The target was a TerB family tellurite resistance protein from Maribacter sp., possibly a single domain of it, and the binder was a 73-residue minibinder. Binding was never measured; every structure and outcome described here was computed.

Target sequence: MENIKEKLHHNLGKLFYAVAMADKKIEVEEITVFKTEIRNRWGDPDVKQNELAVKGHHEIINVFTQLQAITAESDSCFNEFSEFYNEHKNLFSTDIKKRIWNTAQAIALSFAHKNKSELILLAKLKILLEK

Starting binder sequence: PPSFSERRAFRFISLLRFVDQLFDRFGGNPIFTEFLFRSFLNFLNSSESLSEKGIAEFLDELAKLDDFFKRNQ

The site was largely helical, with nonpolar target residues such as Trp101, Leu109, Leu119, Ala123 and Ile127 lying among charged ones such as Lys114, Lys116 and Glu130. The binder met it with its first two helices and the loop following the second. Below, residues numbered 94 or higher belong to the target, and all lower numbers to the binder.

## Trial 1

With Phe12Gln, Phe37Trp and Asn45Asp, the design was predicted to bind more weakly than the starting binder. The larger Trp37 reached target Ala108 and hydrogen-bonded to the Asn115 backbone, but the neighbouring Glu34 lost its salt bridge to Lys114. Gln12 gave up Ala123, and Asp45 kept its hydrogen bond to Trp101 but not to Gln105. These losses may have outweighed the gains.

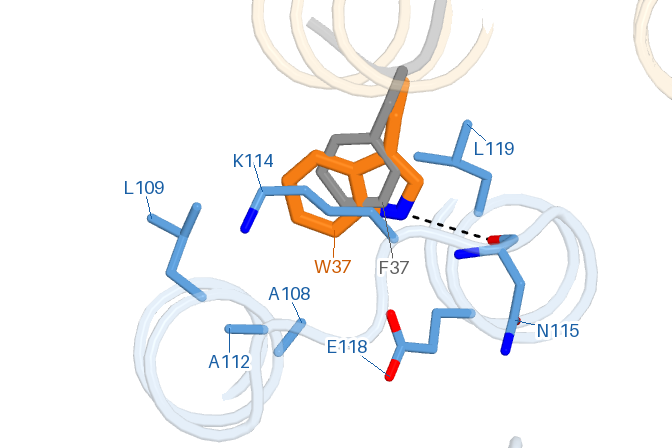
Phe37Trp beside target Leu109, Lys114, Asn115 and Leu119, with the old side chain gray, the new one orange and target residues blue. Each close-up shows one of several predicted models, with close polar atoms joined by dashes; the discussion ignores those that don't recur across predictions.

## Trial 2

Phe12Val, Asp24Trp and Leu50Lys together were predicted to impair binding. Trp24 made no lasting contact where aspartate had paired with target Lys116. The small Val12 no longer reached Ala123, and Lys50 merely grazed Glu130, whereas leucine had rested against Lys126 and Ile127. Both charge pairing and nonpolar packing thus appeared to suffer.

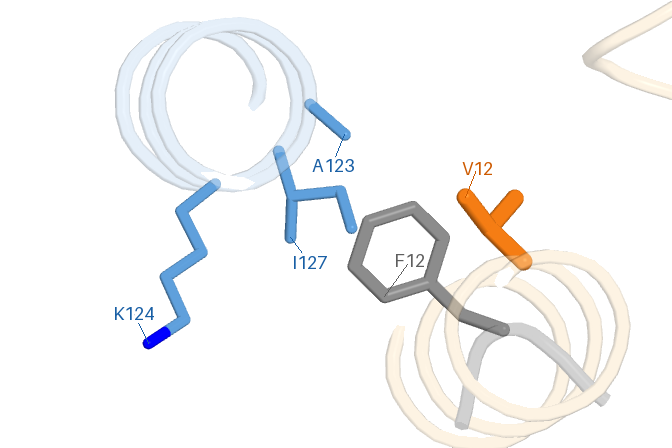
Phe12Val near target Ala123, Lys124 and Ile127.

## Trial 3

Leu16Phe, Phe23Glu and Asn45Gln were predicted to diminish binding greatly, and the complex could not be modelled reliably. Phe23 had lain against target Asn115, Lys116 and Leu119. A carboxylate would cover that leucine poorly, although the other substitutions could also have been responsible.

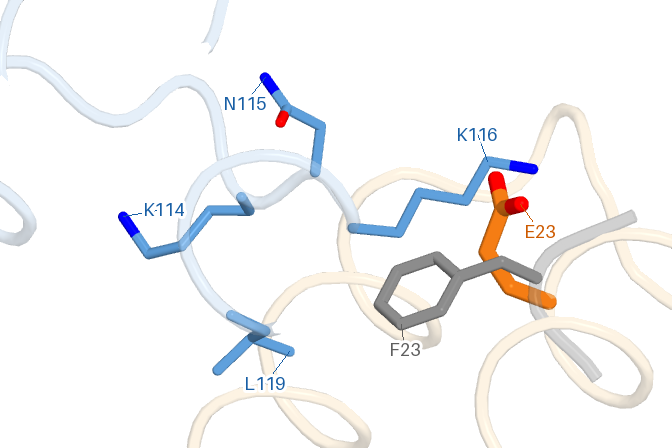
Phe23Glu, laid onto the earlier design's pose, near target Asn115, Lys116 and Leu119.

## Trial 4

Predicted binding was sharply reduced by Phe23Leu, Leu41Tyr and Glu48Ala, with no dependable binding arrangement. Leu41 had fitted against target Gln105 and Leu109, where tyrosine may have been too bulky, and Leu23 offered less surface than the ring it replaced. Glu48 had been only marginally involved.

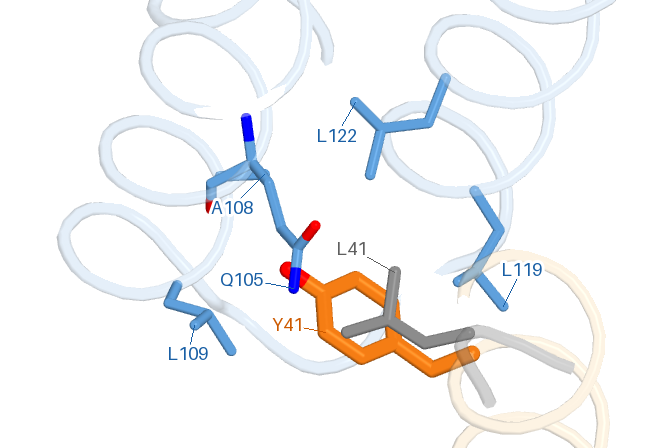
Leu41Tyr among target Gln105, Leu109, Leu119 and Leu122.

## Trial 5

The variant carrying Phe37Tyr, Asn45Glu and Leu50Lys was predicted to bind more weakly. Tyr37 preserved the ring's packing and added a hydrogen bond to target Glu118. However, Glu45 lost the hydrogen bond to Trp101, and Lys50 again failed to replace leucine's contacts, which may have masked any benefit from the hydroxyl.

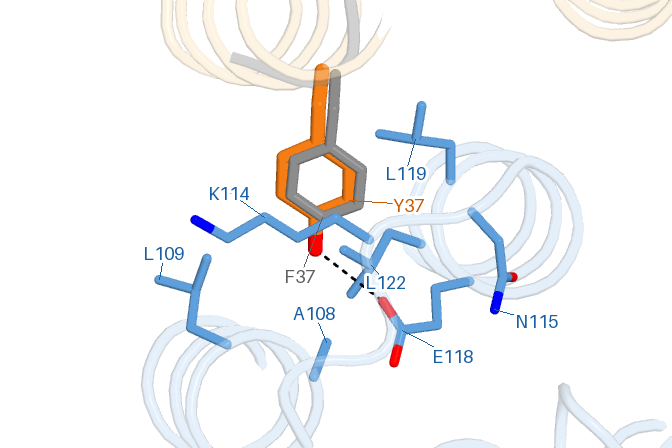
Phe37Tyr with target Leu109, Lys114, Glu118 and Leu119.

## Trial 6

Phe40Thr, Leu41Val and Glu48Lys were predicted to diminish binding. Thr40 retained target Leu119 but lost Ala123, Val41 retained Gln105 but lost Leu109, and Lys48 found no stable partner. The shorter side chains probably left the nonpolar surface underfilled. The backbone hydrogen bond from Ser47 to Lys126 also disappeared.

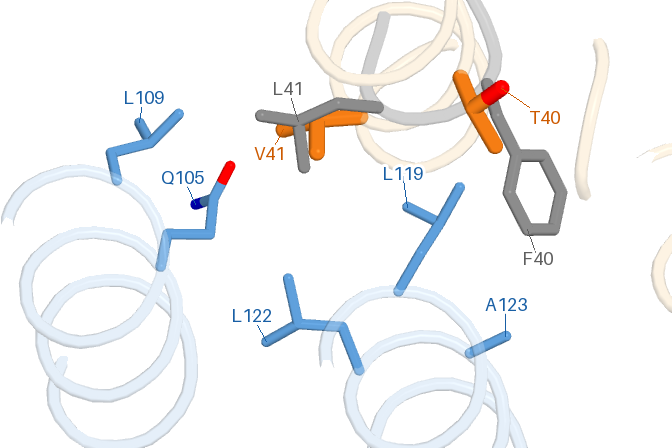
Leu41Val and Phe40Thr facing target Gln105, Leu109, Leu119 and Ala123.

## Trial 7

After Phe37Leu, Leu44Asp and Leu50Ile, predicted binding was greatly reduced and the binder's placement became uncertain. Leu44 had nestled among target Trp101, Leu122 and Ala123. Burying a charge there would be costly, making Asp44 a plausible cause, though it was not tested alone.

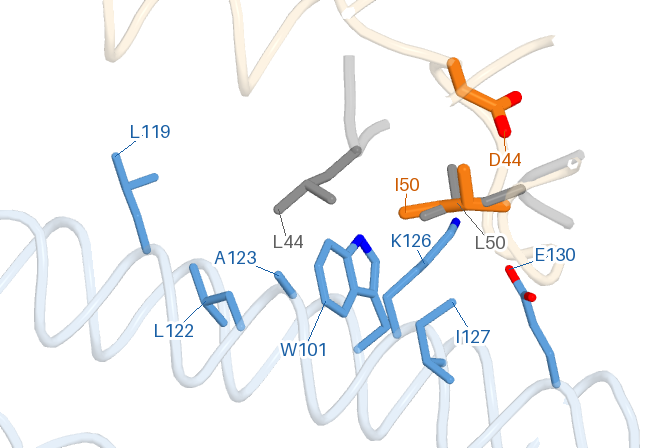
Leu44Asp and Leu50Ile, laid onto the earlier design's pose, near target Trp101, Leu122, Lys126 and Ile127.

## Trial 8

Phe12Gln, Phe37Tyr and Glu48Pro were predicted to impair binding. Here Tyr37 traded target Leu109 for Asn115 and formed no hydrogen bond to Glu118, while Gln12 held Ile127 but not Ala123. Pro48 stayed peripheral, although its rigid backbone may have constrained the loop.

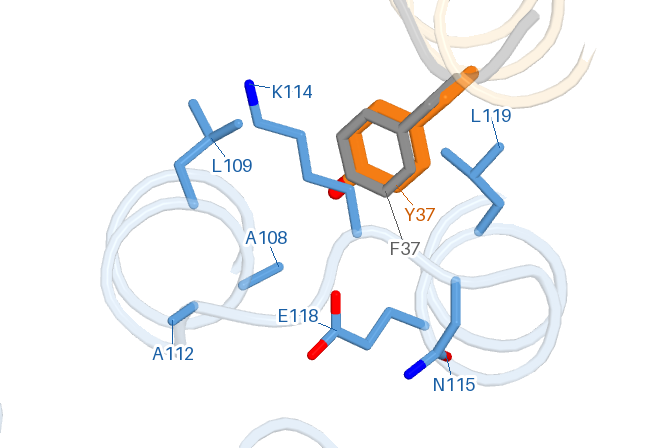
Phe37Tyr near target Leu109, Lys114, Asn115 and Leu119.

## Trial 9

A design with Phe37Met, Leu41Ala and Leu44Phe was predicted to bind far more weakly, and yielded no trustworthy complex. All three positions had packed against the target's nonpolar stretch from Trp101 to Ala123. The replacements were also nonpolar, suggesting that size and shape mattered as well as hydrophobicity.

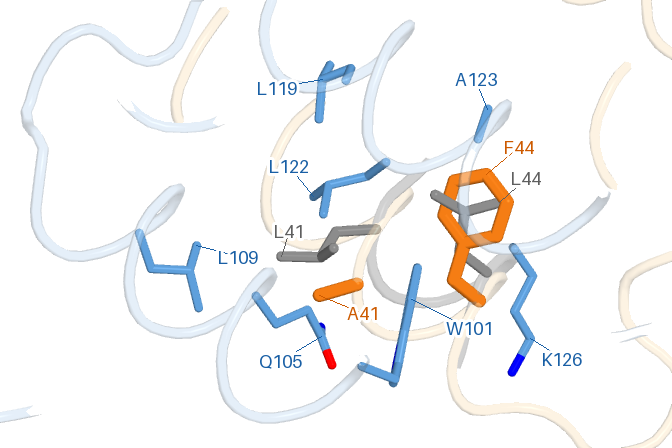
Leu44Phe and Leu41Ala opposite target Trp101, Gln105, Leu109 and Leu122.

## Trial 10

Predicted binding was reduced with Phe12Leu, Leu16Met and Glu48Leu. The long Met16 reached target Ile120 and Ala123, the latter vacated by Leu12. Leu48 made no persistent contact, however, and the backbone hydrogen bonds from Ser47 to Lys126 and from Leu50 to Glu130 were lost. A loosened loop may have cost more than methionine added.

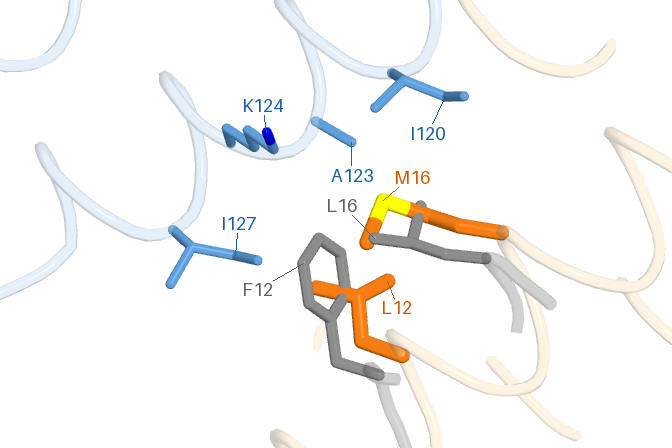
Phe12Leu and Leu16Met beside target Ile120, Ala123 and Ile127.

## Trial 11

Phe12Gln, Arg38Asp and Ser49Gln were predicted to improve binding, and all three were carried forward in the new running best. Arg38 had made no lasting contact, whereas Asp38 formed a salt bridge with target Lys114, plausibly turning repulsion into attraction. Gln12 stayed on Ile127 and hydrogen-bonded to Glu130, against which Gln49 now packed, although Arg8 lost its salt bridge there. In this design Glu48 also paired with Lys98. Gln12 had appeared in two variants with weaker predicted binding, so it could not simply be credited with the gain.

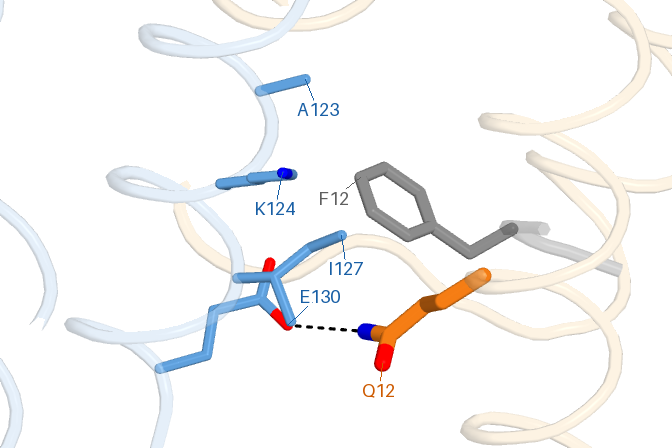
Phe12Gln near target Ala123, Ile127 and Glu130.

## Trial 12

Relative to the new running best, Gly28Asp, Phe37Tyr and Leu59Asn were predicted to diminish binding. Tyr37 again exchanged target Leu109 for Asn115 without bonding to Glu118, and the Glu48 salt bridge to Lys98 was lost. Positions 28 and 59 had no stable target contacts, so any effect was probably indirect, perhaps through the binder's fold.

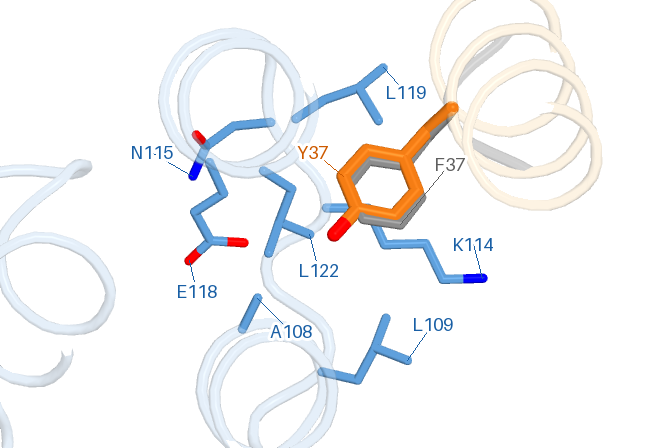
Phe37Tyr among target Leu109, Lys114, Asn115 and Leu119.

## Trial 13

Phe40Trp, Leu41Thr and Glu48Tyr were predicted to impair binding severely, leaving no credible model of the complex. Tryptophan may have overcrowded target Leu119 and Ala123, while threonine offered a shorter, more polar partner for Leu109. Tyr48 also removed the charge that had paired with Lys98.

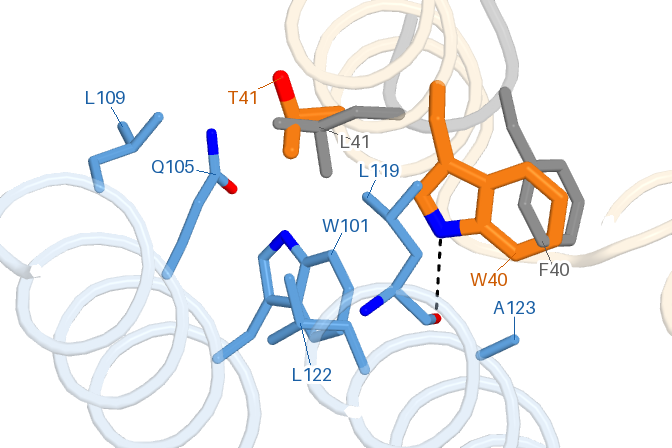
Phe40Trp and Leu41Thr facing target Gln105, Leu109, Leu119 and Ala123.

## Trial 14

Arg8Lys, Leu36Val and Phe37Tyr were predicted to boost binding, and this variant became the running best. Lys8 formed a salt bridge with target Glu130, which arginine had only brushed in the previous running best. Tyr37 kept Leu109, Lys114 and Leu119, added Asn115 and hydrogen-bonded to Glu118. Val36, like the leucine before it, hardly met Leu119. Given its earlier appearances, the value of Tyr37 seemed to depend on the accompanying substitutions.

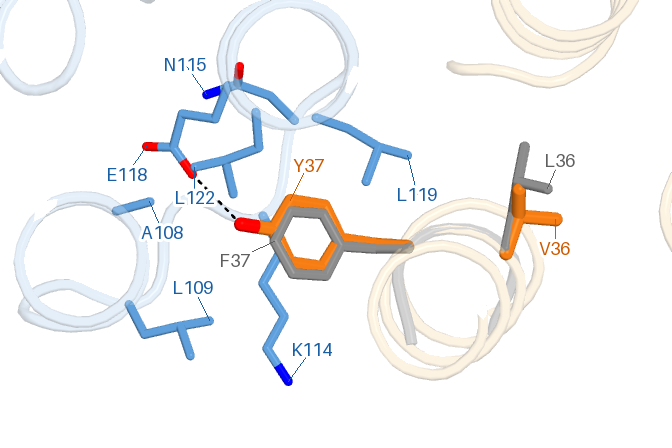
Phe37Tyr and Leu36Val with target Leu109, Lys114, Glu118 and Leu119.

## Trial 15

With Phe4Pro, Glu48Asp and Gly54Ala, the binder was predicted to bind more weakly than the running best. Asp48 kept the negative charge but lost the salt bridge to target Lys98, probably because it was too short. Positions 4 and 54 made no stable target contact before or after, though effects on the fold remained possible.

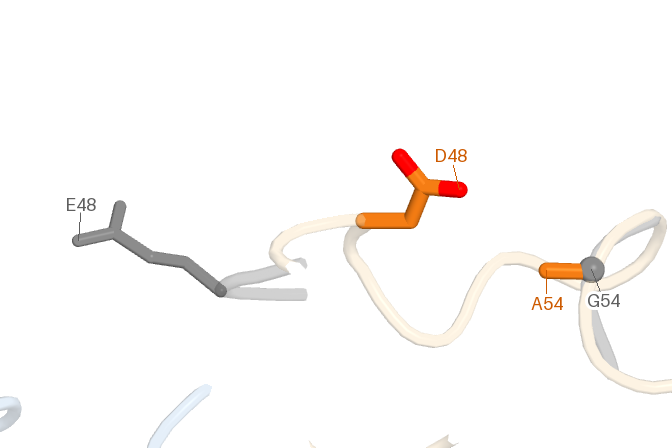
Glu48Asp and Gly54Ala, with the old binder laid onto the new pose and no target residue close enough to be drawn.

## Trial 16

Predicted binding was greatly reduced by Lys8Arg, Leu16Ile and Glu48Asp. The salt bridges from position 8 to target Glu130 and from position 48 to Lys98 both vanished, although each charge was conserved. The β-branched Ile16 moved from Ile127 to Ile120 and Lys124. Side-chain geometry therefore seemed important even among close chemical relatives.

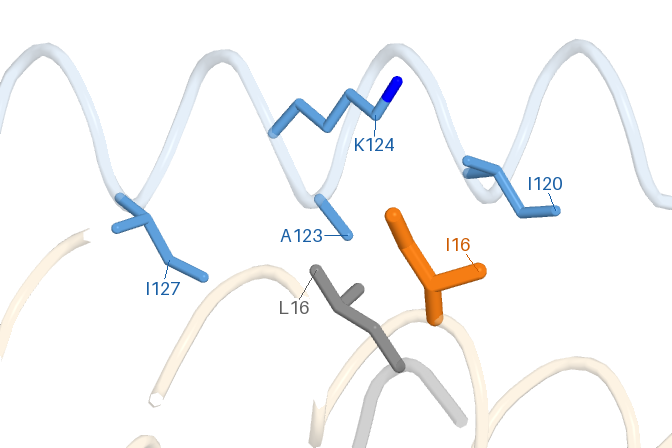
Leu16Ile near target Ile120, Lys124 and Ile127.

## Trial 17

Ile13Ala, Pro30Glu and Glu48Pro were predicted to diminish binding substantially. Pro48 gave up the salt bridge to target Lys98 and only skimmed Glu130. The other two positions had no lasting target contacts, so the contacts alone did not clearly account for so large a decline.

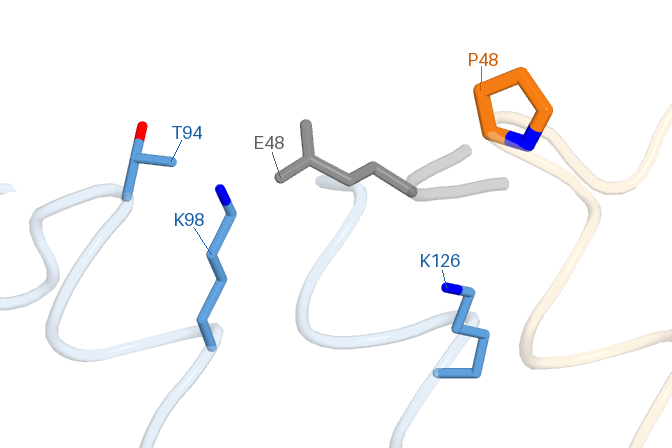
Glu48Pro near target Thr94, Lys98 and Lys126.

## Trial 18

The combination of Tyr37Phe, Leu41Met and Ser47Pro was predicted to bind much more weakly. Phe37 lost the hydrogen bond to target Glu118 and the packing on Leu109 and Asn115, while Met41 left Leu109 for Trp101, Leu119 and Leu122. Pro47 lost the backbone hydrogen bond to Lys126, and contacts from Lys8, Gln49 and Leu50 to Glu130 also fell away, suggesting that the loop had shifted.

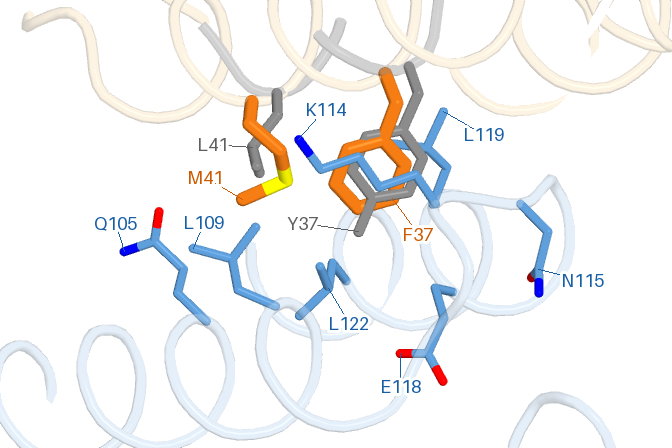
Tyr37Phe and Leu41Met among target Gln105, Leu109, Glu118 and Leu119.

## Trial 19

Phe23Lys, Tyr37Glu and Gln49Glu were predicted to impair binding greatly, and no reliable complex emerged. Both rings had covered target Leu119 and were replaced by charged groups. Lys23 would also have approached Lys116, Glu37 Glu118, and Glu49 Glu130, so like-charge repulsion may have contributed.

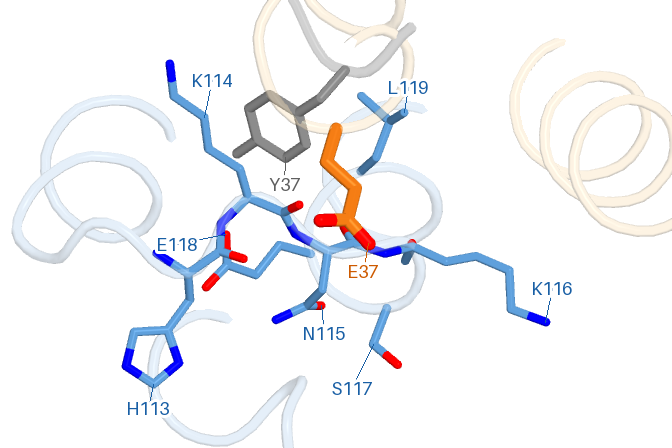
Tyr37Glu, laid onto the earlier design's pose, near target Lys114, Glu118 and Leu119.

## The final design and the target's preferences

The best design overall came from trial 14 and carried Arg8Lys, Phe12Gln, Leu36Val, Phe37Tyr, Arg38Asp and Ser49Gln. It was predicted to bind far more tightly than the starting binder, and its interface was modelled with confidence.

Final binder sequence: PPSFSERKAFRQISLLRFVDQLFDRFGGNPIFTEFVYDSFLNFLNSSEQLSEKGIAEFLDELAKLDDFFKRNQ

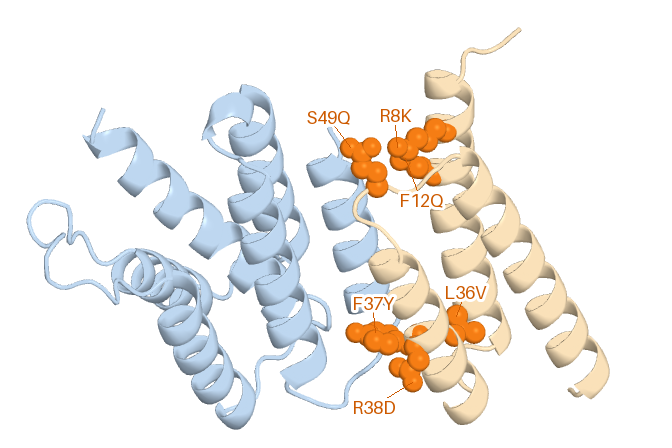
The final complex, with the target pale blue, the binder pale orange and side chains that differ from the start as orange spheres.

Because substitutions always came in groups, preferences at single positions remained inferences. The predictions favored a closely fitted nonpolar centre, with binder Phe23, Tyr37 and Phe40 around target Leu119, Leu41 on Leu109, and Leu44 among Trp101, Leu122 and Ala123. Leu16 and Gln12 covered Ile127, and Leu50 lay against Lys126.

Around this centre, they favored complementary charges with suitable reach: Asp20 and Asp24 for target Lys116, Glu34 and Asp38 for Lys114, Glu48 for Lys98, and Lys8 for Glu130. Hydrogen bonds completed the interface, from Tyr37 to Glu118, from Asn45 to Trp101 and Gln105, and from the backbone of Ser47 and Leu50 to Lys126 and Glu130, respectively.

The predictions disfavored variants that put charges into the nonpolar centre, shrank or enlarged binder residues 40, 41 and 44, shortened Glu48, or placed proline at loop positions 47 or 48.